# Tuning a minibinder against a TerB family protein

The target is a TerB family tellurite resistance protein from Bacteroidales, or possibly one domain of it.

Target sequence: MLQQRKKDYLIRLLEELMKSIHKLVDKREKLSPAEREGILNDAFTFFVTNFEVTESDTIDDLSEKIPDVELLEQYARLLMIRSDESDTLNTPDLKRALQIVEYLEAADKTYSWDKVVLREDILHRLDSSNQVNSI

Starting 64-residue minibinder: SSEEEAVEKAFDLQDELEEEMKEKGKSASQIIKFGIQFLFLLEEMEKDGMSFEEFSERLRELVQ

Predicted starting complex, target first:
């Protein structure tokens, strides 16, 4: 009863979070810098508050803390977007996002054929960040 | 039981306030921030024995 009510509310917050993340992906150029920062901060706060994720978590830690494949995918997408919004090189965020996507592809066969675009987007960003040093 | 009723009323109030925020044109970011603040306040009510009346007053302040 009480646990179900909290679970139902967390699912509703997840749906709103996913809408906000898709808005960042789809309409980033139409949002002000403050709007983008606000959405990013709220999204990361959601994961910290509800799943106790930390910046030092391994993929094994993250998969235990965030057992839902859709949420974990959104966390990877957030890492990619945070890298895009940073003025400094953020290769650690991109590598972590790639680890998450590779985990999801291994854990959920239906995920792998639907999410090729996310993996390619992360790899593209990694290639661009390494262009000076790639050879 | 009385704690369970207070928490259920807290969720009913949250639904009502979220709907008001949507009607006022609040952004998705504002609604998510409210939801996170609601969860923190709910945990405080459960652990500290806050009355629903006090919880309600504090929650309504968050939507201003």
């Amino acid at each position: 009863m009480l646990q179900q009510r909290k679970k139902d509310y967390l699912i509703r917050l997840l749906e709103e979070l996913m809408k906000s993340i898709h808005k960042l992906v789809d309409k980033r150029e139409k949002l002000s810098p403050a709007e983008r920062e606000g959405i990013l901060n709220d999204a990361f706060t959601f994961f910290v508050t509800n799943f106790e994720v930390t910046e030092s978590d391994t993929i094994d830690d993250l998969s235990e803390k965030i057992p839902d494949v859709e949420l974990l995918e959104q966390y990877a997408r957030l890492l990619m977007i945070r890298s895009d919004e940073s003025d400094t090189l953020n290769t650690p965020d991109l590598k972590r996002a790639l680890q998450i996507v590779e985990y999801l592809e291994a854990a959920d066969k239906t995920y792998s054929w639907d999410k090729v675009v996310l993996r390619e987007d992360i790899l593209h960003r990694l290639d661009s960040s390494n262009q000076v040093n790639s050879i | 039981s009385s704690e369970e009723e207070a928490v259920e009323k807290a969720f009913d109030l949250q639904d009502e306030l979220e709907e008001e925020m949507k009607e006022k044109g609040k952004s998705a970011s504002q609604i998510i921030k409210f939801g996170i603040q609601f969860l923190f306040l709910l945990e405080e009510m459960e652990k500290d024995g806050m009355s629903f009346e006090e919880f309600s007053e504090r929650l309504r302040e968050l939507v201003q």

The site is mostly helical. One target stretch mixes charged Arg5, Lys6, Arg12 and Glu16 with Tyr9, Leu10 and Leu13; another presents Ile39, Asp42, Thr45, Phe46, Thr49 and Asn50.

All structures here, and all judgements of whether binding rises, falls or holds, are computed rather than measured. Each round makes replacements in the current lead, initially the starting binder.

## Round 1

Q: The starting binder has no reliable pose, so Phe40's contacts are unknown. If it acquires Phe40Asn, which way does binding move?

A: Probably nowhere; the prediction stays flat. The pose remains unresolved, and the starting design stays.

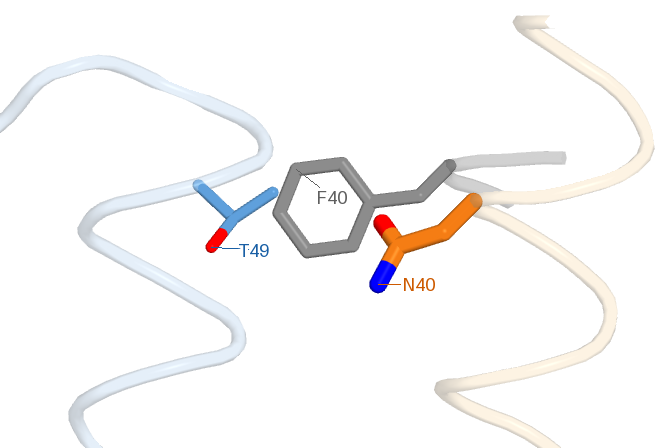
Phe40Asn near target Thr49, with the old side chain gray, the new one orange and target residues blue. The close-ups each come from a single predicted structure, whose polar contacts are dashed; the description keeps to bonds found in a majority of the models.

## Round 2

Q: Ala28 and Glu43 likewise have no assignable contacts. Is a colleague right that Ala28Arg/Glu43Asn binds more poorly?

A: No, it is predicted to bind more strongly and becomes the current lead. A pose emerges: Arg28 forms a salt bridge with target Glu16 and rests against target Lys19, though near the like-charged target Lys23. Asn43 makes no consistent contact. Either the new bridge or the lost negative charge could be helping.

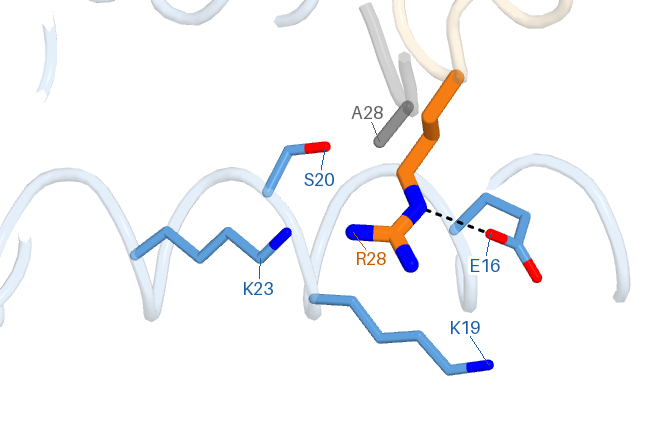
Ala28Arg beside target Glu16, Lys19, Ser20 and Lys23.

## Round 3

Q: Phe11 lies against target Arg5, Lys6 and Tyr9, and Ile36 against target Asp42 and Thr45. Can I order Phe11Glu/Ile36Glu without losing binding?

A: No, predicted binding drops sharply, and no dependable pose remains. Trading two hydrophobic contacts for charges, one beside target Asp42, is the likely cause.

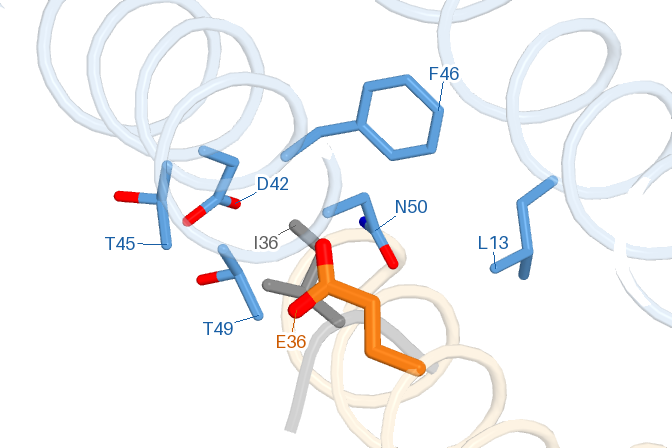
Ile36Glu among target Leu13, Asp42, Thr45 and Phe46.

## Round 4

Q: Asp12 forms a salt bridge with target Arg5, and Lys33 with target Asp42. Does Asp12Gln/Lys33Gln favour or disfavour binding?

A: Neither, by prediction, so the lead stands. Each glutamine only grazes the former partner, suggesting these bridges contribute little.

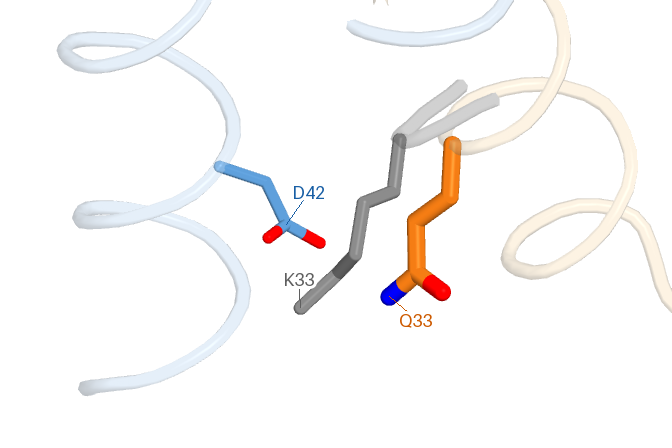
Lys33Gln beside target Asp42.

## Round 5

Q: Arg28 touches target Glu16 and Lys19, while Gly35 brushes target Tyr9 and Leu13. Is Arg28Ala/Gly35Pro worse than the current lead?

A: Yes, predicted binding is far worse, and the binder cannot be placed reliably. Proline probably disrupts its second helix, though losing arginine may also matter.

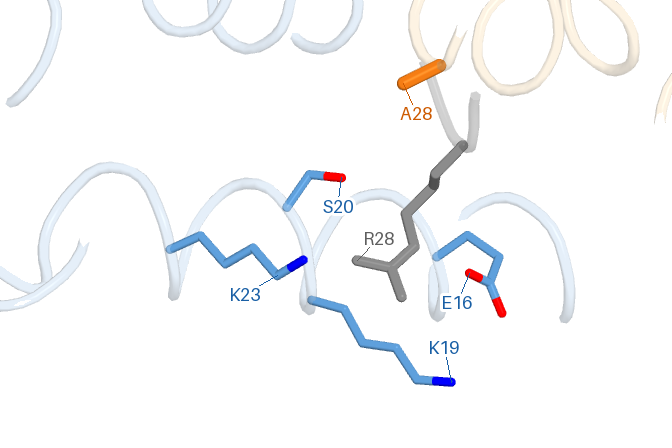
Arg28Ala laid onto the earlier pose, near target Glu16, Lys19, Ser20 and Lys23.

## Round 6

Q: Glu8 touches target Leu2 and pairs with target Arg5. Where would Glu8Trp move binding?

A: It is expected to stay level, and the lead is unchanged. Trp8 covers target Met1, Leu2 and Arg5, perhaps exchanging a salt bridge for packing of similar value.

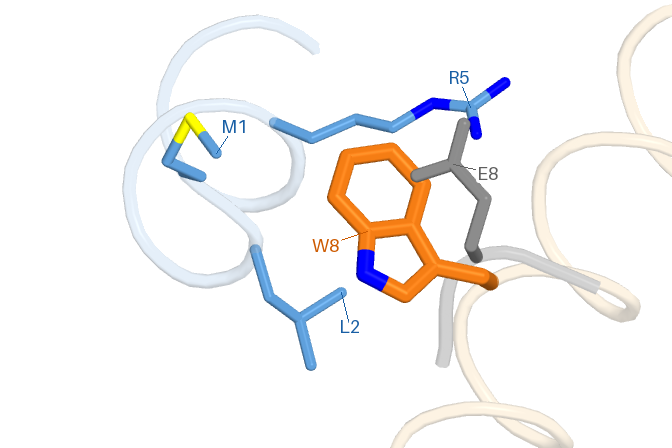
Glu8Trp with target Met1, Leu2 and Arg5.

## Round 7

Q: Ser29 just reaches target Asp42. My colleague thinks Ser29Gln weakens binding; is that true?

A: No, modelled binding strengthens, making this the current lead. Gln29 hydrogen-bonds to target Ser20 and Asp42 and leans on target Ile39. Its extra length apparently lets it link polar groups that serine cannot span.

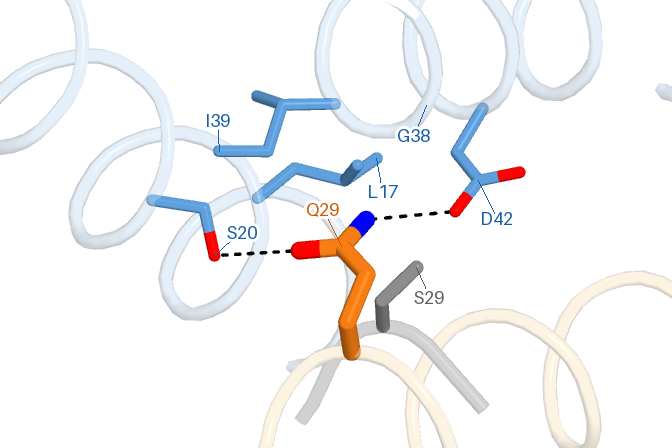
Ser29Gln among target Leu17, Ser20, Ile39 and Asp42.

## Round 8

Q: Gln29 holds those contacts, and binder Leu39 meets target Tyr9 and Leu10. Can I safely order Gln29Val/Leu39Tyr?

A: No, expect a large loss of binding. Val29 touches target Leu31 and Ile39 but loses the hydrogen bonds, while Tyr39 meets target Lys6, Leu10 and Phe46. Packing appears elsewhere, yet binder Asp12 and Asp15 lose their bridges to target Arg5, suggesting an unfavourable shift of the interface.

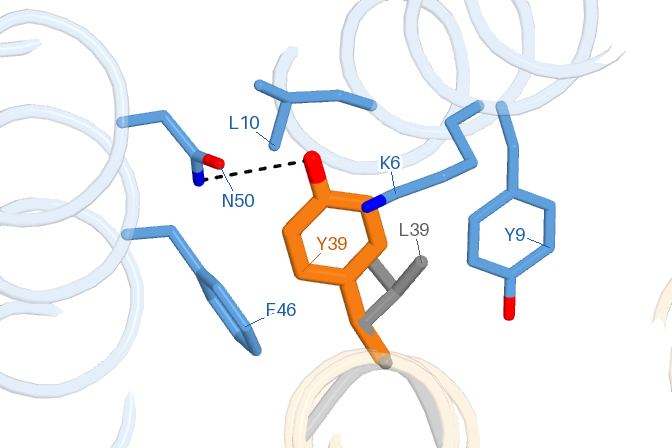
Leu39Tyr near target Lys6, Tyr9, Leu10 and Phe46, with the old binder laid onto the new pose.

## Round 9

Q: Ile36 sits against target Asp42, Thr45 and Phe46, and Phe40 against target Thr49. Does Ile36Leu/Phe40Lys favour or disfavour binding?

A: It favours predicted binding and is carried forward. Leu36 keeps those neighbours and adds target Leu13, while Lys40 only skims target Thr49. Leucine's shape may fit better, but the two effects cannot be separated.

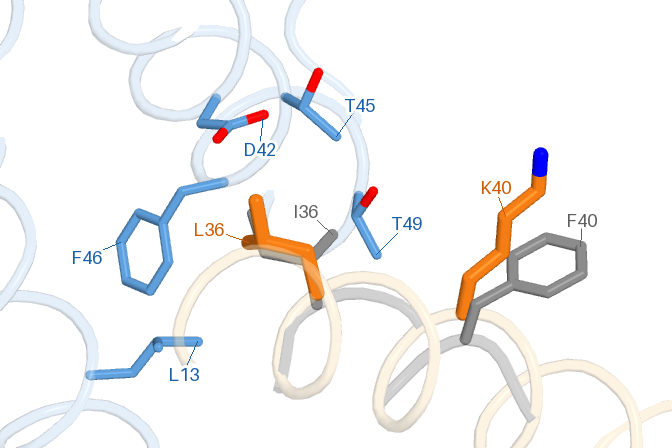
Ile36Leu/Phe40Lys with target Leu13, Asp42, Thr45, Phe46 and Thr49.

## Round 10

Q: Gln14 packs against and hydrogen-bonds to target Tyr9; Gly35 lightly contacts target Tyr9 and Leu13. Is Gln14Tyr/Gly35Val worse than the current lead?

A: Yes, computed binding is much worse, with no trustworthy pose. Both larger side chains could crowd target Tyr9.

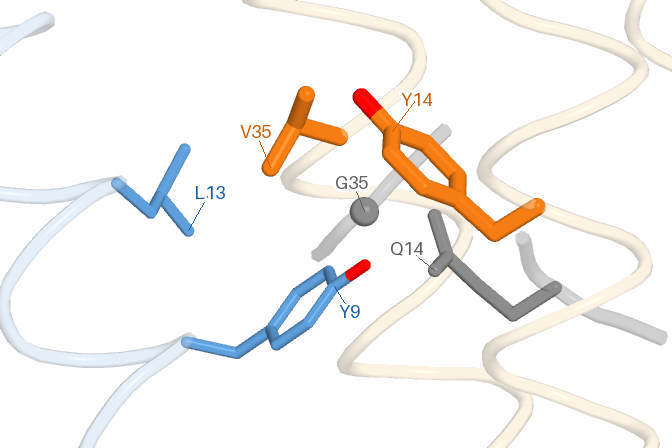
Gln14Tyr/Gly35Val beside target Tyr9 and Leu13.

## Round 11

Q: Arg28 bridges to target Glu16, and Phe38 touches target Tyr9. With Arg28Asp/Phe38Met, which way would binding go?

A: Probably nowhere; predictions are comparable and the lead stays. Asp28 sits near the like-charged target Glu16, while Met38 retains the tyrosine contact. Binder Asp15 gains a bridge to target Arg12, and Glu18 a hydrogen bond to target Tyr9, possibly compensating. Arg28 appears dispensable here.

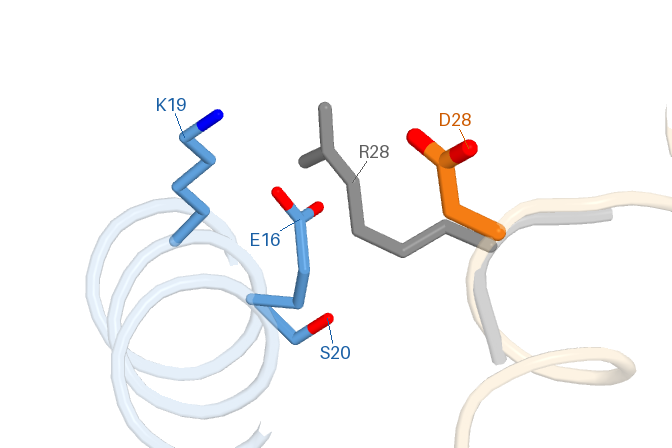
Arg28Asp near target Glu16, Lys19 and Ser20.

## Round 12

Q: Val7 contacts target Leu2, and Phe11 target Arg5, Lys6 and Tyr9. Does Val7Ile/Phe11Glu bind more poorly, as my colleague suspects?

A: Yes, far more poorly in the prediction. Ile7 hardly reaches target Leu2. Glu11 bridges to target Arg5 but loses the other contacts, and binder Asp15 switches from target Arg5 to Arg12. A charge pair seems a poor substitute for aromatic packing here.

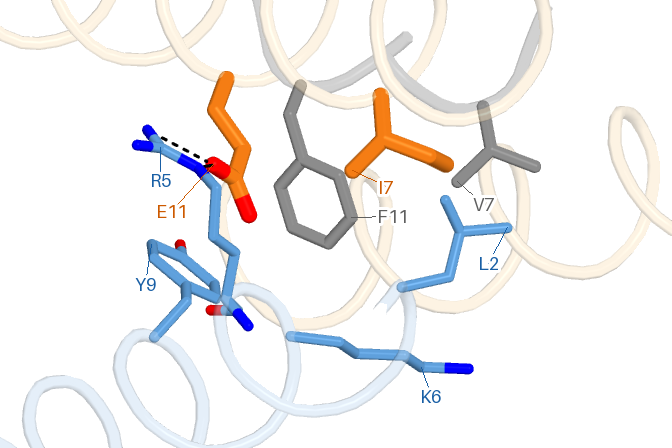
Val7Ile/Phe11Glu with target Leu2, Arg5, Lys6 and Tyr9.

## Round 13

Q: Leu39 rests on target Tyr9 and Leu10, while binder Leu42 has no steady partner. Can I order Leu39Met/Leu42Tyr without worry?

A: Yes, binding is expected to improve, and this becomes the current lead. Met39 keeps leucine's partners and adds target Lys6 and Asn50; Tyr42 also meets that lysine. Binder Asn43 gains a hydrogen bond to target Asn50 and Asp15 a bridge to target Arg12, although Ile32 leaves target Leu13. Broader packing plausibly explains the gain.

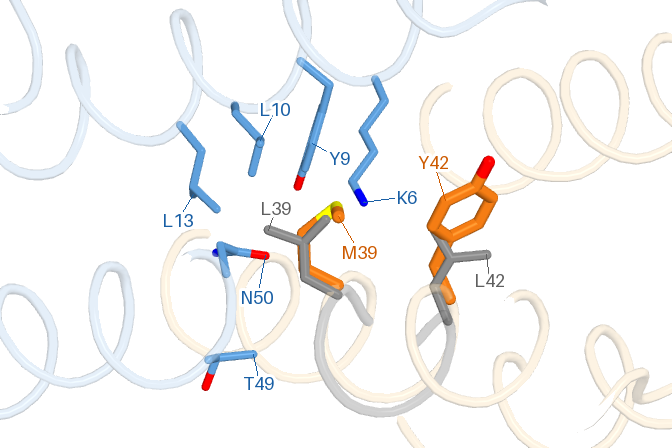
Leu39Met/Leu42Tyr among target Lys6, Tyr9, Leu10 and Asn50.

## Round 14

Q: Leu36 contacts target Asp42, Thr45 and Phe46; Asn43 hydrogen-bonds to target Lys6, Asn50 and the Thr49 backbone. Does Leu36Gln/Asn43Met help or hinder binding?

A: It greatly hinders modelled binding. Gln36 trades packing for a hydrogen bond to the target Asp42 backbone, and Met43 merely brushes target Lys6 and Thr49. Each position probably receives chemistry unsuited to its surroundings.

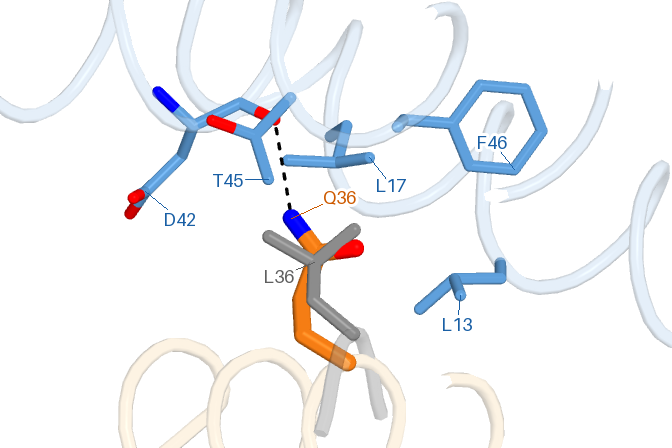
Leu36Gln among target Leu13, Asp42, Thr45 and Phe46.

## Round 15

Q: Val7 now grazes target Leu2, and binder Lys24 has no lasting contact. Is Val7Met/Lys24Arg worse than the current lead?

A: No, predicted binding is comparable, so the lead remains. Binder Met7 and Phe11 settle against target Leu2, and the Glu8 backbone hydrogen-bonds to target Arg5; Arg24 stays unengaged. These peripheral additions seem worth little.

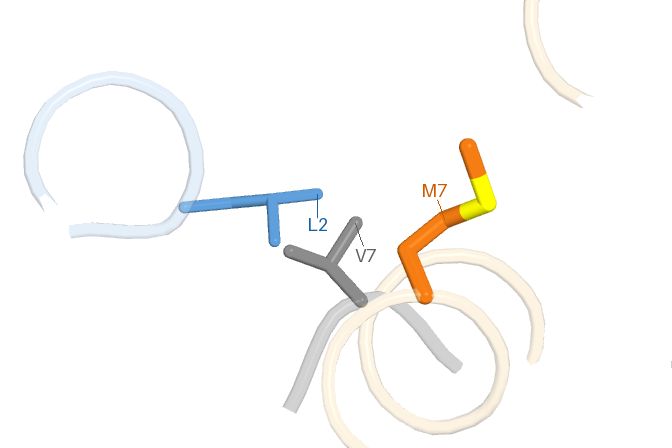
Val7Met beside target Leu2.

## Round 16

Q: Glu18 bridges to target Arg12, and Lys40 skims target Thr49. Suppose the lead acquires Glu18Leu/Lys40Phe: where does binding move?

A: Downward, by prediction. Leu18 has no steady partner, and Phe40 touches target Thr49 only lightly. The lost bridge or added exposed hydrophobic surface may be responsible.

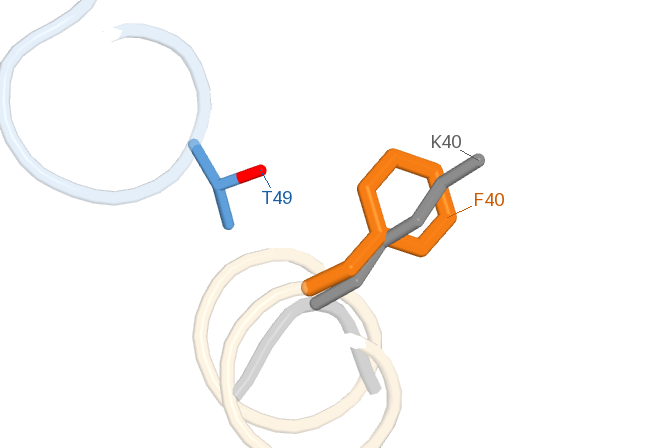
Lys40Phe beside target Thr49.

## Round 17

Q: Asn43 hydrogen-bonds to target Lys6, Asn50 and the Thr49 backbone. Is my colleague right that Asn43Gln binds more poorly?

A: No, computed binding is similar, and the lead holds. Gln43 keeps only the backbone bond. Binder Tyr42 and Glu46 lose contact with target Lys6, while Ile32 regains target Leu13. The contacts do not readily explain this tolerance.

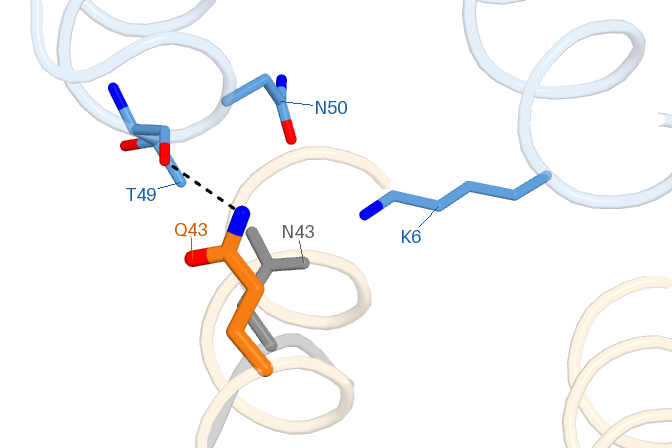
Asn43Gln with target Lys6, Thr49 and Asn50.

## What this target wants

The best design comes from round 13 and carries Ala28Arg/Ser29Gln/Ile36Leu/Leu39Met/Phe40Lys/Leu42Tyr/Glu43Asn. Its modelled interface is confident, and its predicted binding far exceeds the start's.

Final sequence: SSEEEAVEKAFDLQDELEEEMKEKGKSRQQIIKFGLQFMKLYNEMEKDGMSFEEFSERLRELVQ

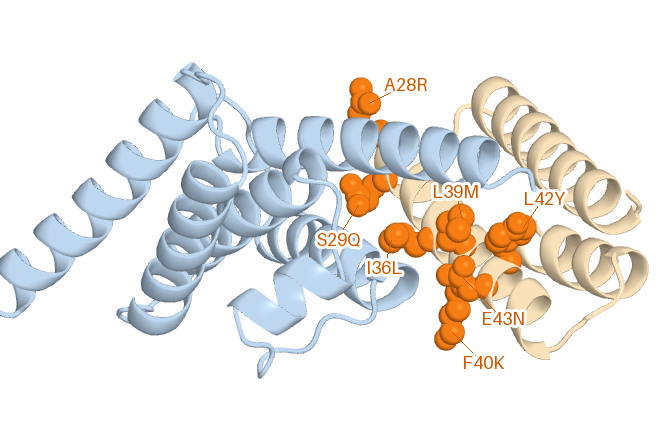
The final complex, with the target pale blue, the binder pale orange and side chains that differ from the start as orange spheres.

The predictions favour a hydrophobic centre: Phe11 against target Arg5, Lys6 and Tyr9, Leu36 against target Thr45 and Phe46, and flexible Met39 alongside Tyr42 around target Lys6. They favour amides on its flanks: Gln29 linking target Ser20 and Asp42, the only gain isolated by a single replacement, and asparagine or glutamine at 43 reaching the target Thr49 backbone. Binder positions 7, 8, 12, 28 and 33 look more forgiving, although Glu18 may be worth keeping opposite target Arg12.

The losses all come from paired replacements, so individual blame is uncertain. They argue against glutamate at binder position 11, polar side chains at 36, proline or valine in place of Gly35, and valine at 29 combined with tyrosine at 39.